The binder, a nanobody, covered a patch of a DUF5615 domain-containing protein made up of a strand near the end of the chain, a neighbouring strand and loop, and a helix. The patch mixed hydrophobic and charged side chains with accessible backbone groups.

Target sequence: MRQKIRFCADEHVAKAVVRGLRQRGVDVLTVLEAGMLGAPDEEHVRRARNEGRVIFTQDDDFLRLHAAGVDHRGIVYAPQQTPVSDIIRGLMLIHQVLDAEEMYGQIEFL

Starting nanobody: QVQLQESGGGLVQAGGSLRLSCAASGSVAEFRLIGWYRQAPGKQREFVAISNSVNTHYAGSVKGRFTISRDNAKNTVYLQMNSLEPEDTAVYYCNVQTRRGNYWGQGTQVTVSA

Predicted starting complex, target first:
Amino acid sequence: MRQKIRFCADEHVAKAVVRGLRQRGVDVLTVLEAGMLGAPDEEHVRRARNEGRVIFTQDDDFLRLHAAGVDHRGIVYAPQQTPVSDIIRGLMLIHQVLDAEEMYGQIEFL
Amino acid sequence: QVQLQESGGGLVQAGGSLRLSCAASGSVAEFRLIGWYRQAPGKQREFVAISNSVNTHYAGSVKGRFTISRDNAKNTVYLQMNSLEPEDTAVYYCNVQTRRGNYWGQGTQVTVSA
């Protein structure tokens, strides 16, 4: 059965991104809502993996964790200064085109 | 399955340049994401550059000095490294993603002397 991607967003992701995705029916959990504010990035990855969520981030430390072999259910990375509209468009496209299984262990780059 | 082999590393004086190559067994045109990472002795592997068909991003420490590229005809991914500094000394790893998986090369040593 094909499973839709569910995202986890760190506390620095703009509220407009989270709101825009939710308005379009996408399941997004923030670090604040998960009670993980202030936790190390490794803990965020572990929590997202255990909950079956793809991480959206603009922090390249998550690229380091990927390279170090940390297991994850997928990471979508966008550079700093990527406009909110481009982030929403890119995440909506990924959500439409890929399922959760296809994101396992993968990096997408906006 | 994709196999990757890096080459072009070596010893260079500070301020010098090297071009790393990553020969791929698959079609480079079908790679969703290409990248370079590096690992200095006693440190974690760190991000250097990633690129897809639209955008490219570099680590802050190498921005403006390094350039990632690909040549589809030669099935090769490149990293042009200019203005090298001793802090760039590391083993450099090529990384690619396809829809089927995530693949790494064996690494090539770059040593920058003062």

Residues are numbered sequentially along each chain, not by an antibody scheme. All structures and binding outcomes here were estimated by computation, and none was measured.

At the start, the nanobody's three binding loops (CDR1, CDR2 and CDR3) lay along the target's strand from Gln106 to Phe109, while its framework met the helix at Asp60, Leu63 and Ala67. Each round was compared with the best design so far, called the reference.

## Round 1: CDR2 and CDR3

The predicted outcome of Ser51Leu + Gln97Asp + Asn102Leu was a loss of binding. In the reference, the binder's Gln97 hydrogen-bonded to the target's Gln106 and the backbone of Ile107, Asn102 bonded to the target's His66, and Ser51 grazed its Phe109. The variant could not be placed reliably. Aspartate is shorter than glutamine and lacks its hydrogen-bond donor, and leucine's side chain cannot hydrogen-bond, so polar links may have been lost. The starting design stayed the reference.

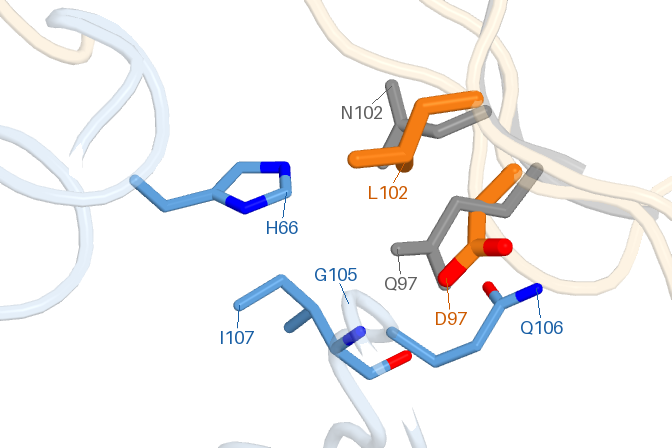
Gln97Asp + Asn102Leu laid onto the reference pose near the target's His66, Gln106 and Ile107, with old side chains gray, new ones orange and target residues blue. Throughout, dashed lines are the polar contacts of just the one model drawn; the discussion ignores those that don't recur across predictions.

## Round 2: CDR1 and CDR3

In the Ala29Ser + Thr98Tyr + Asn102Asp variant, the binder's modelled hold was stronger. Asp102 kept the hydrogen bond to the target's His66, a pairing that a carboxylate may suit. Position 29 still made no lasting contact, and the binder's residues 97 and 98 lost their hydrogen bonds to the target's Gln106.

Meanwhile, the binder's Arg100 gained a salt bridge to the target's Glu102, and Arg32 settled against the target's Glu108. The benefit may therefore have been partly indirect. All three swaps entered the reference.

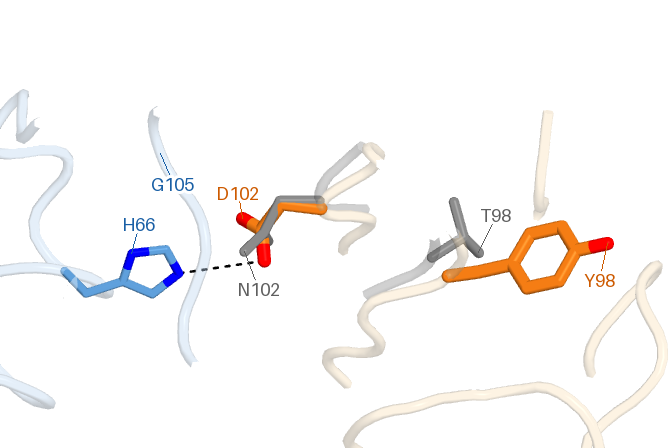
Asn102Asp + Thr98Tyr beside the target's His66 and Gly105.

## Round 3: CDR2

Incorporating Asn55Arg + Thr56Ser was predicted to boost affinity. Like the asparagine, Arg55 lay against the target's Phe109 and hydrogen-bonded to the backbone of Leu110. Ser56 only brushed Phe109, as threonine had, and the binder's Arg32 lost its packing against the target's Glu108. These contacts did not explain the gain, although arginine does offer a long stem for an aromatic ring and a hydrogen-bonding tip. Both swaps were carried forward.

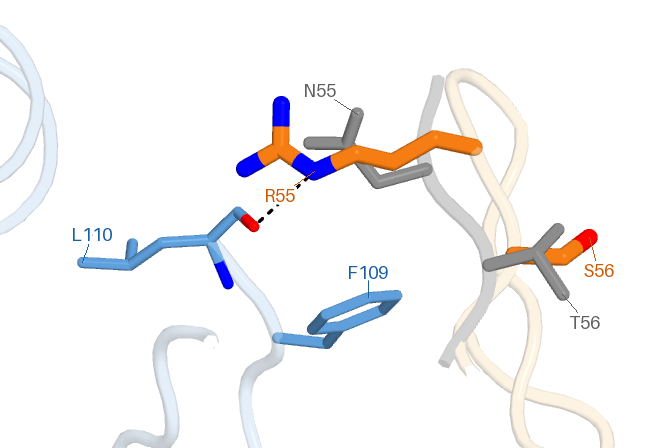
Asn55Arg + Thr56Ser beside the target's Phe109 and Leu110.

## Round 4: CDR1

Glu30Ser + Leu33Val + Ile34Val was highly favorable for predicted binding. Only position 33 touched the target consistently: leucine had rested on Ile107 and Phe109, whereas valine rested on Glu108 and Phe109. The shorter side chain may have fitted the strand better, but the other swaps could have reshaped the loop or helped by removing a negative charge. This variant became the reference.

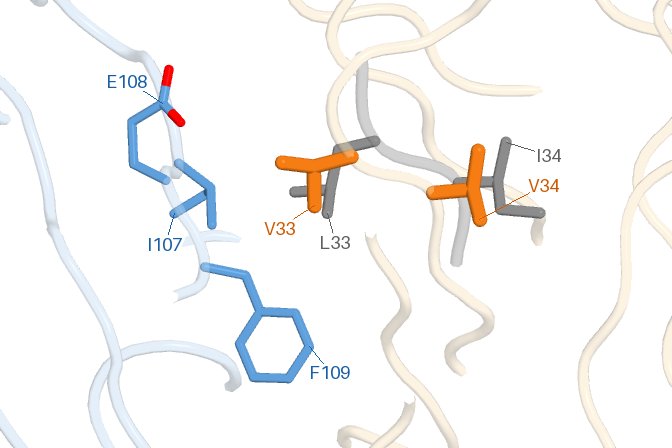
Leu33Val + Ile34Val near the target's Ile107, Glu108 and Phe109.

## Round 5: all three loops

Against the target, Arg32Thr + Arg55Leu + Asn95Ser made for a much worse predicted binder. Thr32 lost the salt bridge to the target's Glu108, and Ser95 gave up a faint contact with His66. Leu55 touched the target's Leu110 but neither bonded to its backbone nor covered Phe109.

The binder's Asn52 and His57 also lost their hydrogen bonds to the target's Phe109 backbone and Tyr77, respectively. New contacts, including a bond from His57 to the Leu110 backbone, evidently did not compensate. The reference stood.

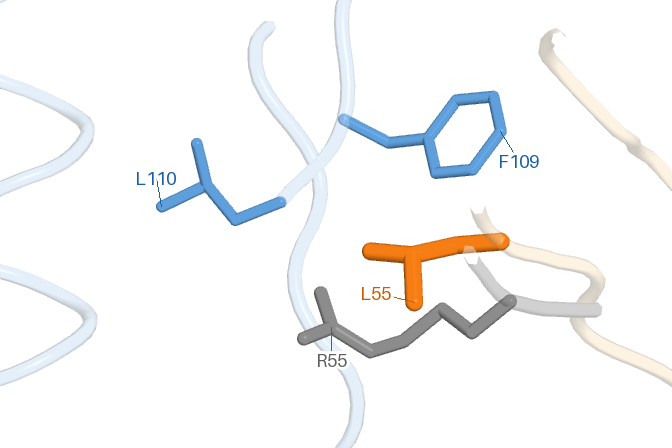
Arg55Leu beside the target's Phe109 and Leu110.

## Round 6: CDR2

The computed outcome of Ser51Val + Ser56Ala was a large loss of binding. Both positions only skimmed the target's Phe109, before and after, yet the binder's Arg55 lost its hydrogen bond to the target's Leu110 backbone. One or both serines may have helped shape the loop, a job that needs little direct contact. Both stayed in the reference.

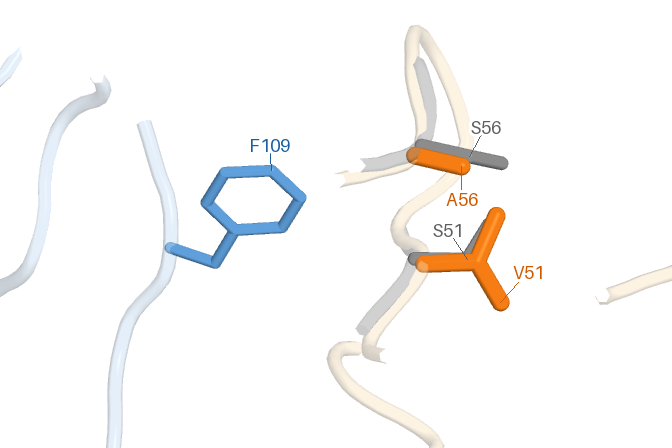
Ser51Val + Ser56Ala near the target's Phe109.

## Round 7: CDR2 and CDR3

In the Arg55Asn + Gln97Leu variant, the predicted hold was far weaker. No dependable binding arrangement emerged. Asparagine at 55 had made the same contacts as arginine in earlier designs, so suspicion fell more on Leu97, whose side chain could not replace glutamine's hydrogen bond to the target's Ile107 backbone. Neither swap was kept.

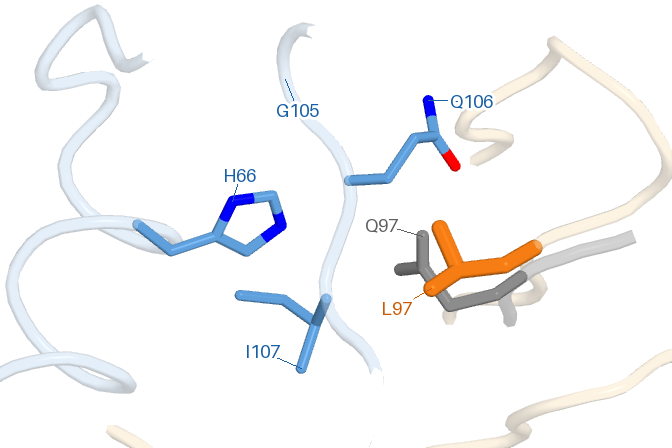
Gln97Leu near the target's His66, Gln106 and Ile107.

## Round 8: CDR2 and CDR3

Incorporating Asn52Gly + Arg55Glu + Gly101Leu sharply reduced predicted affinity. The binder's Asn52 and Arg55 had both lain against the target's Phe109, bonding to the backbones of Phe109 and Leu110 respectively, while Gly101 had just reached Gln106. The variant's position was uncertain. Glycine has no side chain and glutamate no side-chain donor, so both bonds were plausibly lost. The reference was unchanged.

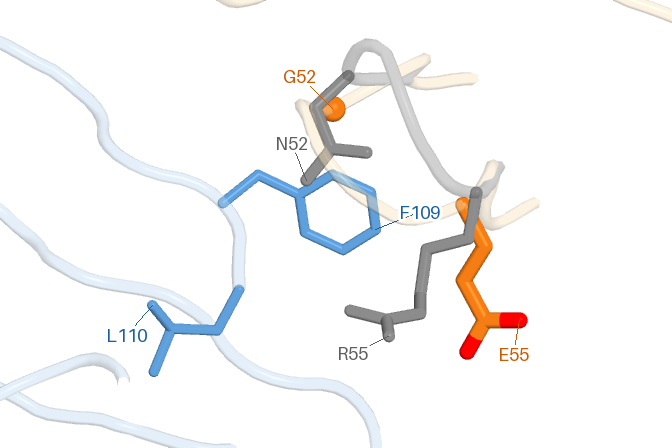
Arg55Glu + Asn52Gly laid onto the reference pose at the target's Phe109 and Leu110.

## Round 9: all three loops

Arg32Gln + Ser56Phe + Arg100Asp was very unfavorable for modelled binding. It removed the arginines that formed salt bridges with the target's Glu108 and Glu102, and put a bulky ring where Ser56 had brushed Phe109. No reliable complex was predicted. Repulsion between Asp100 and the target's Glu102 may have added to the cost, and the swaps were dropped.

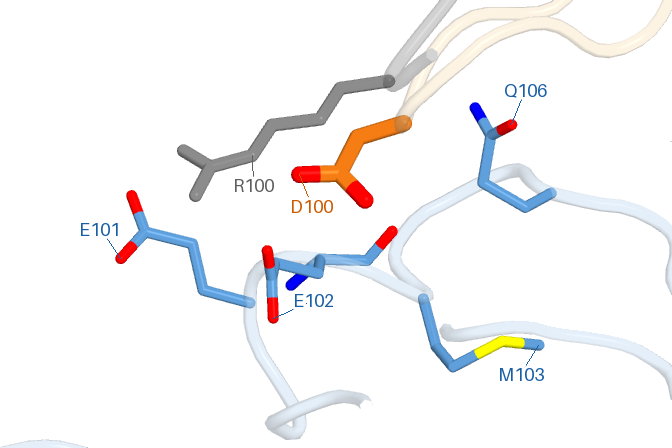
Arg100Asp laid onto the reference pose near the target's Glu101, Glu102 and Gln106.

## Round 10: CDR1 and CDR2

Val33Tyr + Asn52Phe + His57Tyr made for a far poorer binder in the prediction. The original residues had surrounded the target's Phe109, with His57 also touching Pro79 and hydrogen-bonding to Tyr77. The variant docked differently: Tyr33 met the target's Leu93, Phe52 lay among Leu93, Ile94, Val97, Leu98 and Glu108, and Tyr57 met Leu98 and Glu102. The larger rings probably did not fit the original site, and the reference remained.

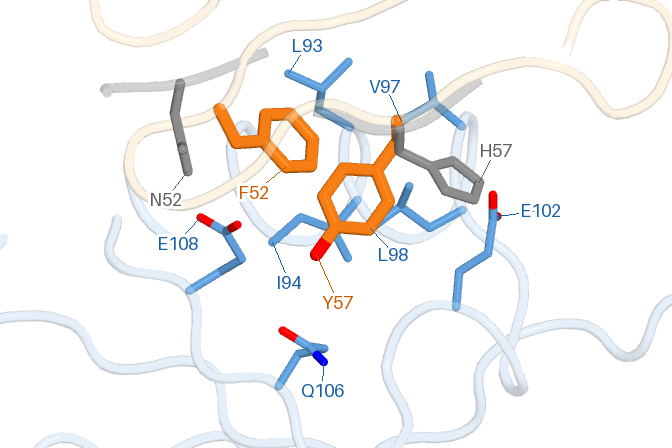
Asn52Phe + His57Tyr, with the old binder laid onto the new pose, near the target's Leu93, Ile94, Val97 and Leu98.

## Round 11: CDR2 and CDR3

The predicted result of Arg55Ile + Gly101Asn was a steep loss of binding. Ile55 touched the target's Phe109 and Leu110 but lacked arginine's backbone bond, while position 101 still only grazed Gln106. As in round 5, the binder's His57 traded its bond to the target's Tyr77 for one to Leu110, and Asn52 lost its bond to Phe109. Ile50 also left the target's Leu63.

The repetition suggested that a hydrophobic residue at 55 disturbed the neighbouring hydrogen bonds. The pair was set aside.

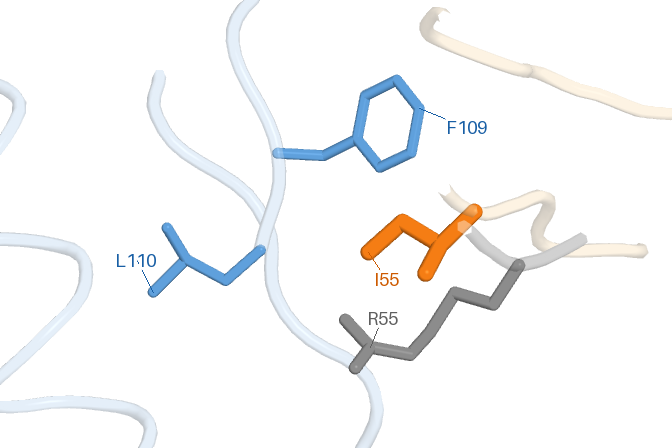
Arg55Ile beside the target's Phe109 and Leu110.

## Round 12: CDR2 and CDR3

With Ser51Asp + Arg99Pro + Arg100Ser, the modelled hold was much weaker. The binder's Ser51 and Arg99 had made only glancing contacts, with the target's Phe109 and Gln106, whereas Arg100 had paired with Glu102. The variant could not be positioned with confidence. Besides removing that charge pair, the swaps may have distorted CDR3 through proline or CDR2 through aspartate. None was retained.

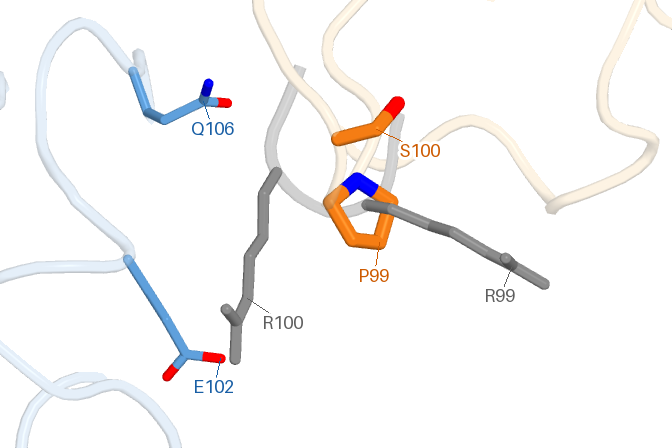
Arg100Ser + Arg99Pro near the target's Glu102 and Gln106.

## Round 13: CDR2 and CDR3

Incorporating Asn52Phe + Gly101Ala was expected to reduce affinity greatly. The model found no trustworthy placement. Phenylalanine could not reproduce the bond from the binder's Asn52 to the target's Phe109 backbone, and may have crowded the site. Even alanine could also have restricted a turn at Gly101, which sat near the target's Gln106. The reference held.

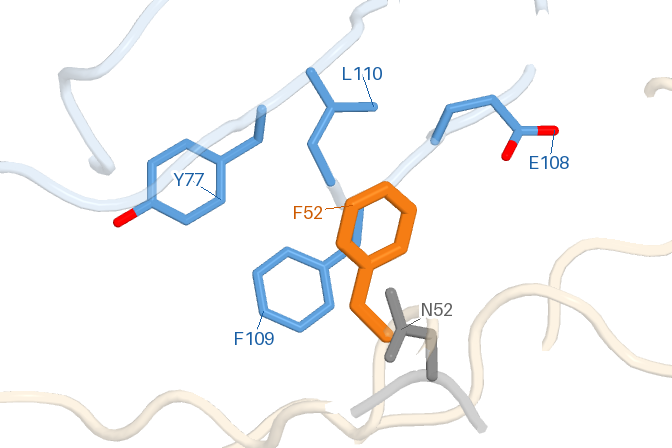
Asn52Phe laid onto the reference pose near the target's Tyr77, Glu108, Phe109 and Leu110.

## Round 14: CDR2 and CDR3

Ser51Thr + Asn52Leu + Gly101Leu was strongly unfavorable for computed binding. Its arrangement on the target was unresolved. Leucine is close to asparagine in size, which hinted that position 52 needed its amide to bond to the target's Phe109 backbone. However, the added bulk at the lightly contacting positions 51 and 101 could also have been responsible. The swaps were discarded.

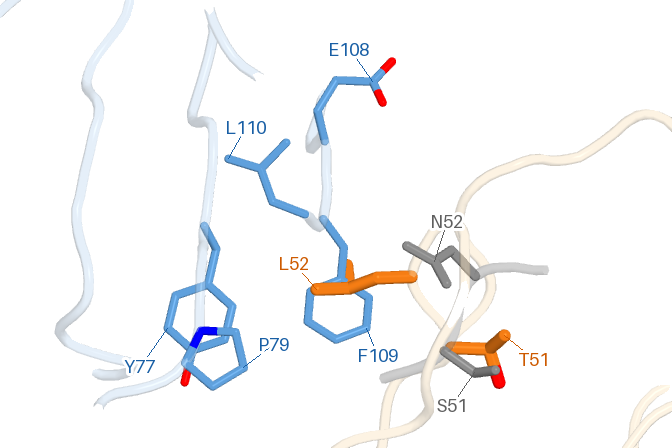
Asn52Leu + Ser51Thr laid onto the reference pose near the target's Tyr77, Phe109 and Leu110.

## Round 15: CDR1 and CDR3

Against the target, Val33Pro + Arg99Glu + Gly101Gln made for a much weaker predicted binder. Pro33 touched the target's Ile107 instead of Glu108 and Phe109, and the neighbouring Arg32 lost its salt bridge, suggesting that proline had altered CDR1. Glu99 lost a slight contact with the target's Gln106, while Gln101 kept one. The binder's Gln97 gained contact with Gln106, but Tyr37 left the target's Leu63. The reference was kept.

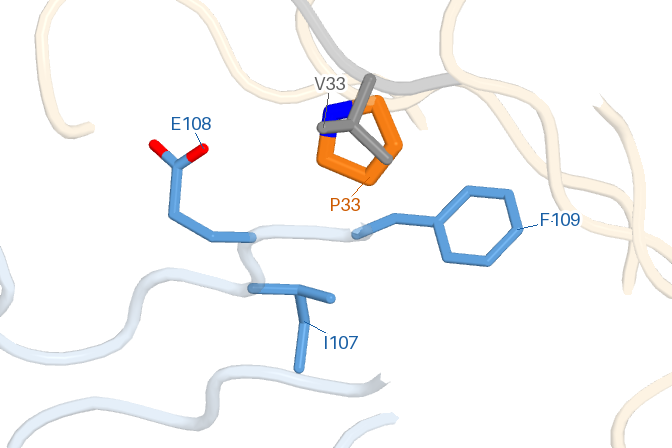
Val33Pro beside the target's Ile107, Glu108 and Phe109.

## Round 16: CDR2

The modelled outcome of Ile50Thr + Ser51Asp + Asn52Leu was a large loss of binding. The binder's Ile50 had spanned the target's Leu63 and Phe109, a hydrophobic gap that the smaller, polar threonine would probably fill less well. The other swaps put a charge near Phe109 and removed the amide that bonded to its backbone. With no credible placement, these effects remained inferences, and the reference stood.

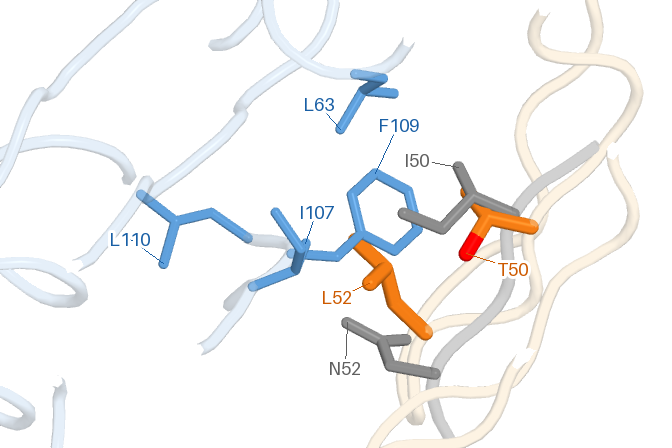
Asn52Leu + Ile50Thr laid onto the reference pose near the target's Leu63, Ile107 and Phe109.

## Round 17: CDR2 and CDR3

In the Arg55Asp + Ser56Gly + Arg100Ser variant, the predicted hold was weaker. Asp55 lost the bond to the target's Leu110 backbone and only grazed Phe109, while position 56 kept its light touch. Ser100 lost the salt bridge to the target's Glu102 but preserved the hydrogen bond to Gln106, which came from the binder's backbone. Removing both arginines was thus compatible with a modelled complex, though at an apparent cost. The swaps were not kept.

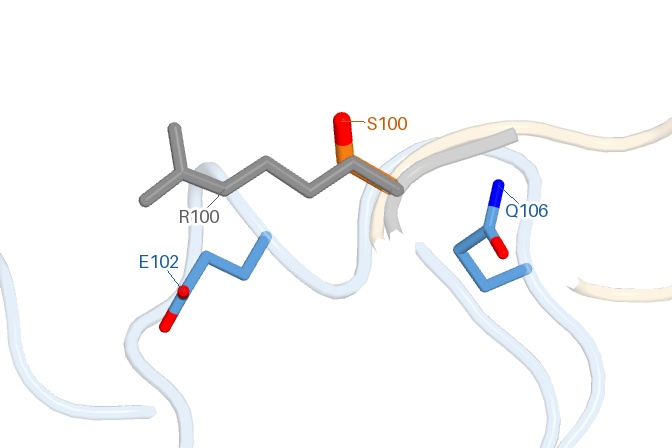
Arg100Ser near the target's Glu102 and Gln106.

## The final design and the target's preferences

The best design was the reference from round 4, carrying Ala29Ser + Glu30Ser + Leu33Val + Ile34Val + Asn55Arg + Thr56Ser + Thr98Tyr + Asn102Asp. It was predicted to bind far better than the start, with a confidently modelled interface.

Final nanobody: QVQLQESGGGLVQAGGSLRLSCAASGSVSSFRVVGWYRQAPGKQREFVAISNSVRSHYAGSVKGRFTISRDNAKNTVYLQMNSLEPEDTAVYYCNVQYRRGDYWGQGTQVTVSA

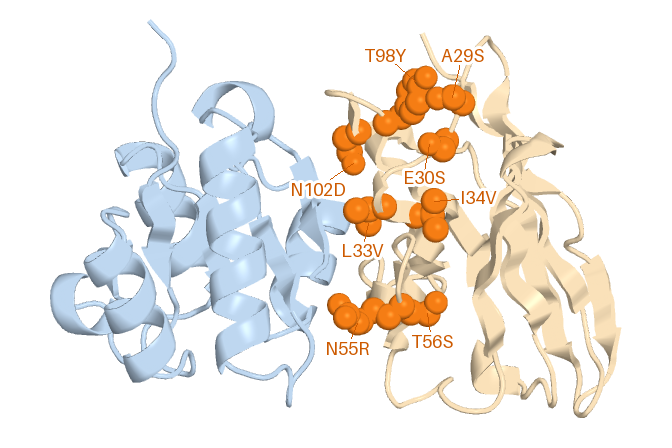
The whole final complex, with the target pale blue, the binder pale orange and side chains that differ from the start shown as orange spheres.

Because swaps always came in groups, preferences at single positions remain inferences. The predictions favored surrounding the target's Phe109 with compact hydrophobic residues, the binder's Val33 and Ile50, and with His57, which also bonded to the target's Tyr77. They favored polar side chains that could bond to the target's backbone: Gln97 for Ile107, Asn52 for Phe109 and Arg55 for Leu110.

Around this core, the favored design paired Arg32 and Arg100 with the target's Glu108 and Glu102, and Asp102 with its His66. The framework's Tyr37, Gln44, Arg45, Phe47 and Trp104 covered the target's helix.

The predictions argued against hydrophobic replacements at the binder's positions 52, 55 and 97, acids at 55, 97 and 100, and a ring or proline at 33. They also favored leaving Ser51 and Gly101 small and unchanged, since every variant that replaced either fared worse despite how little those residues touched the target.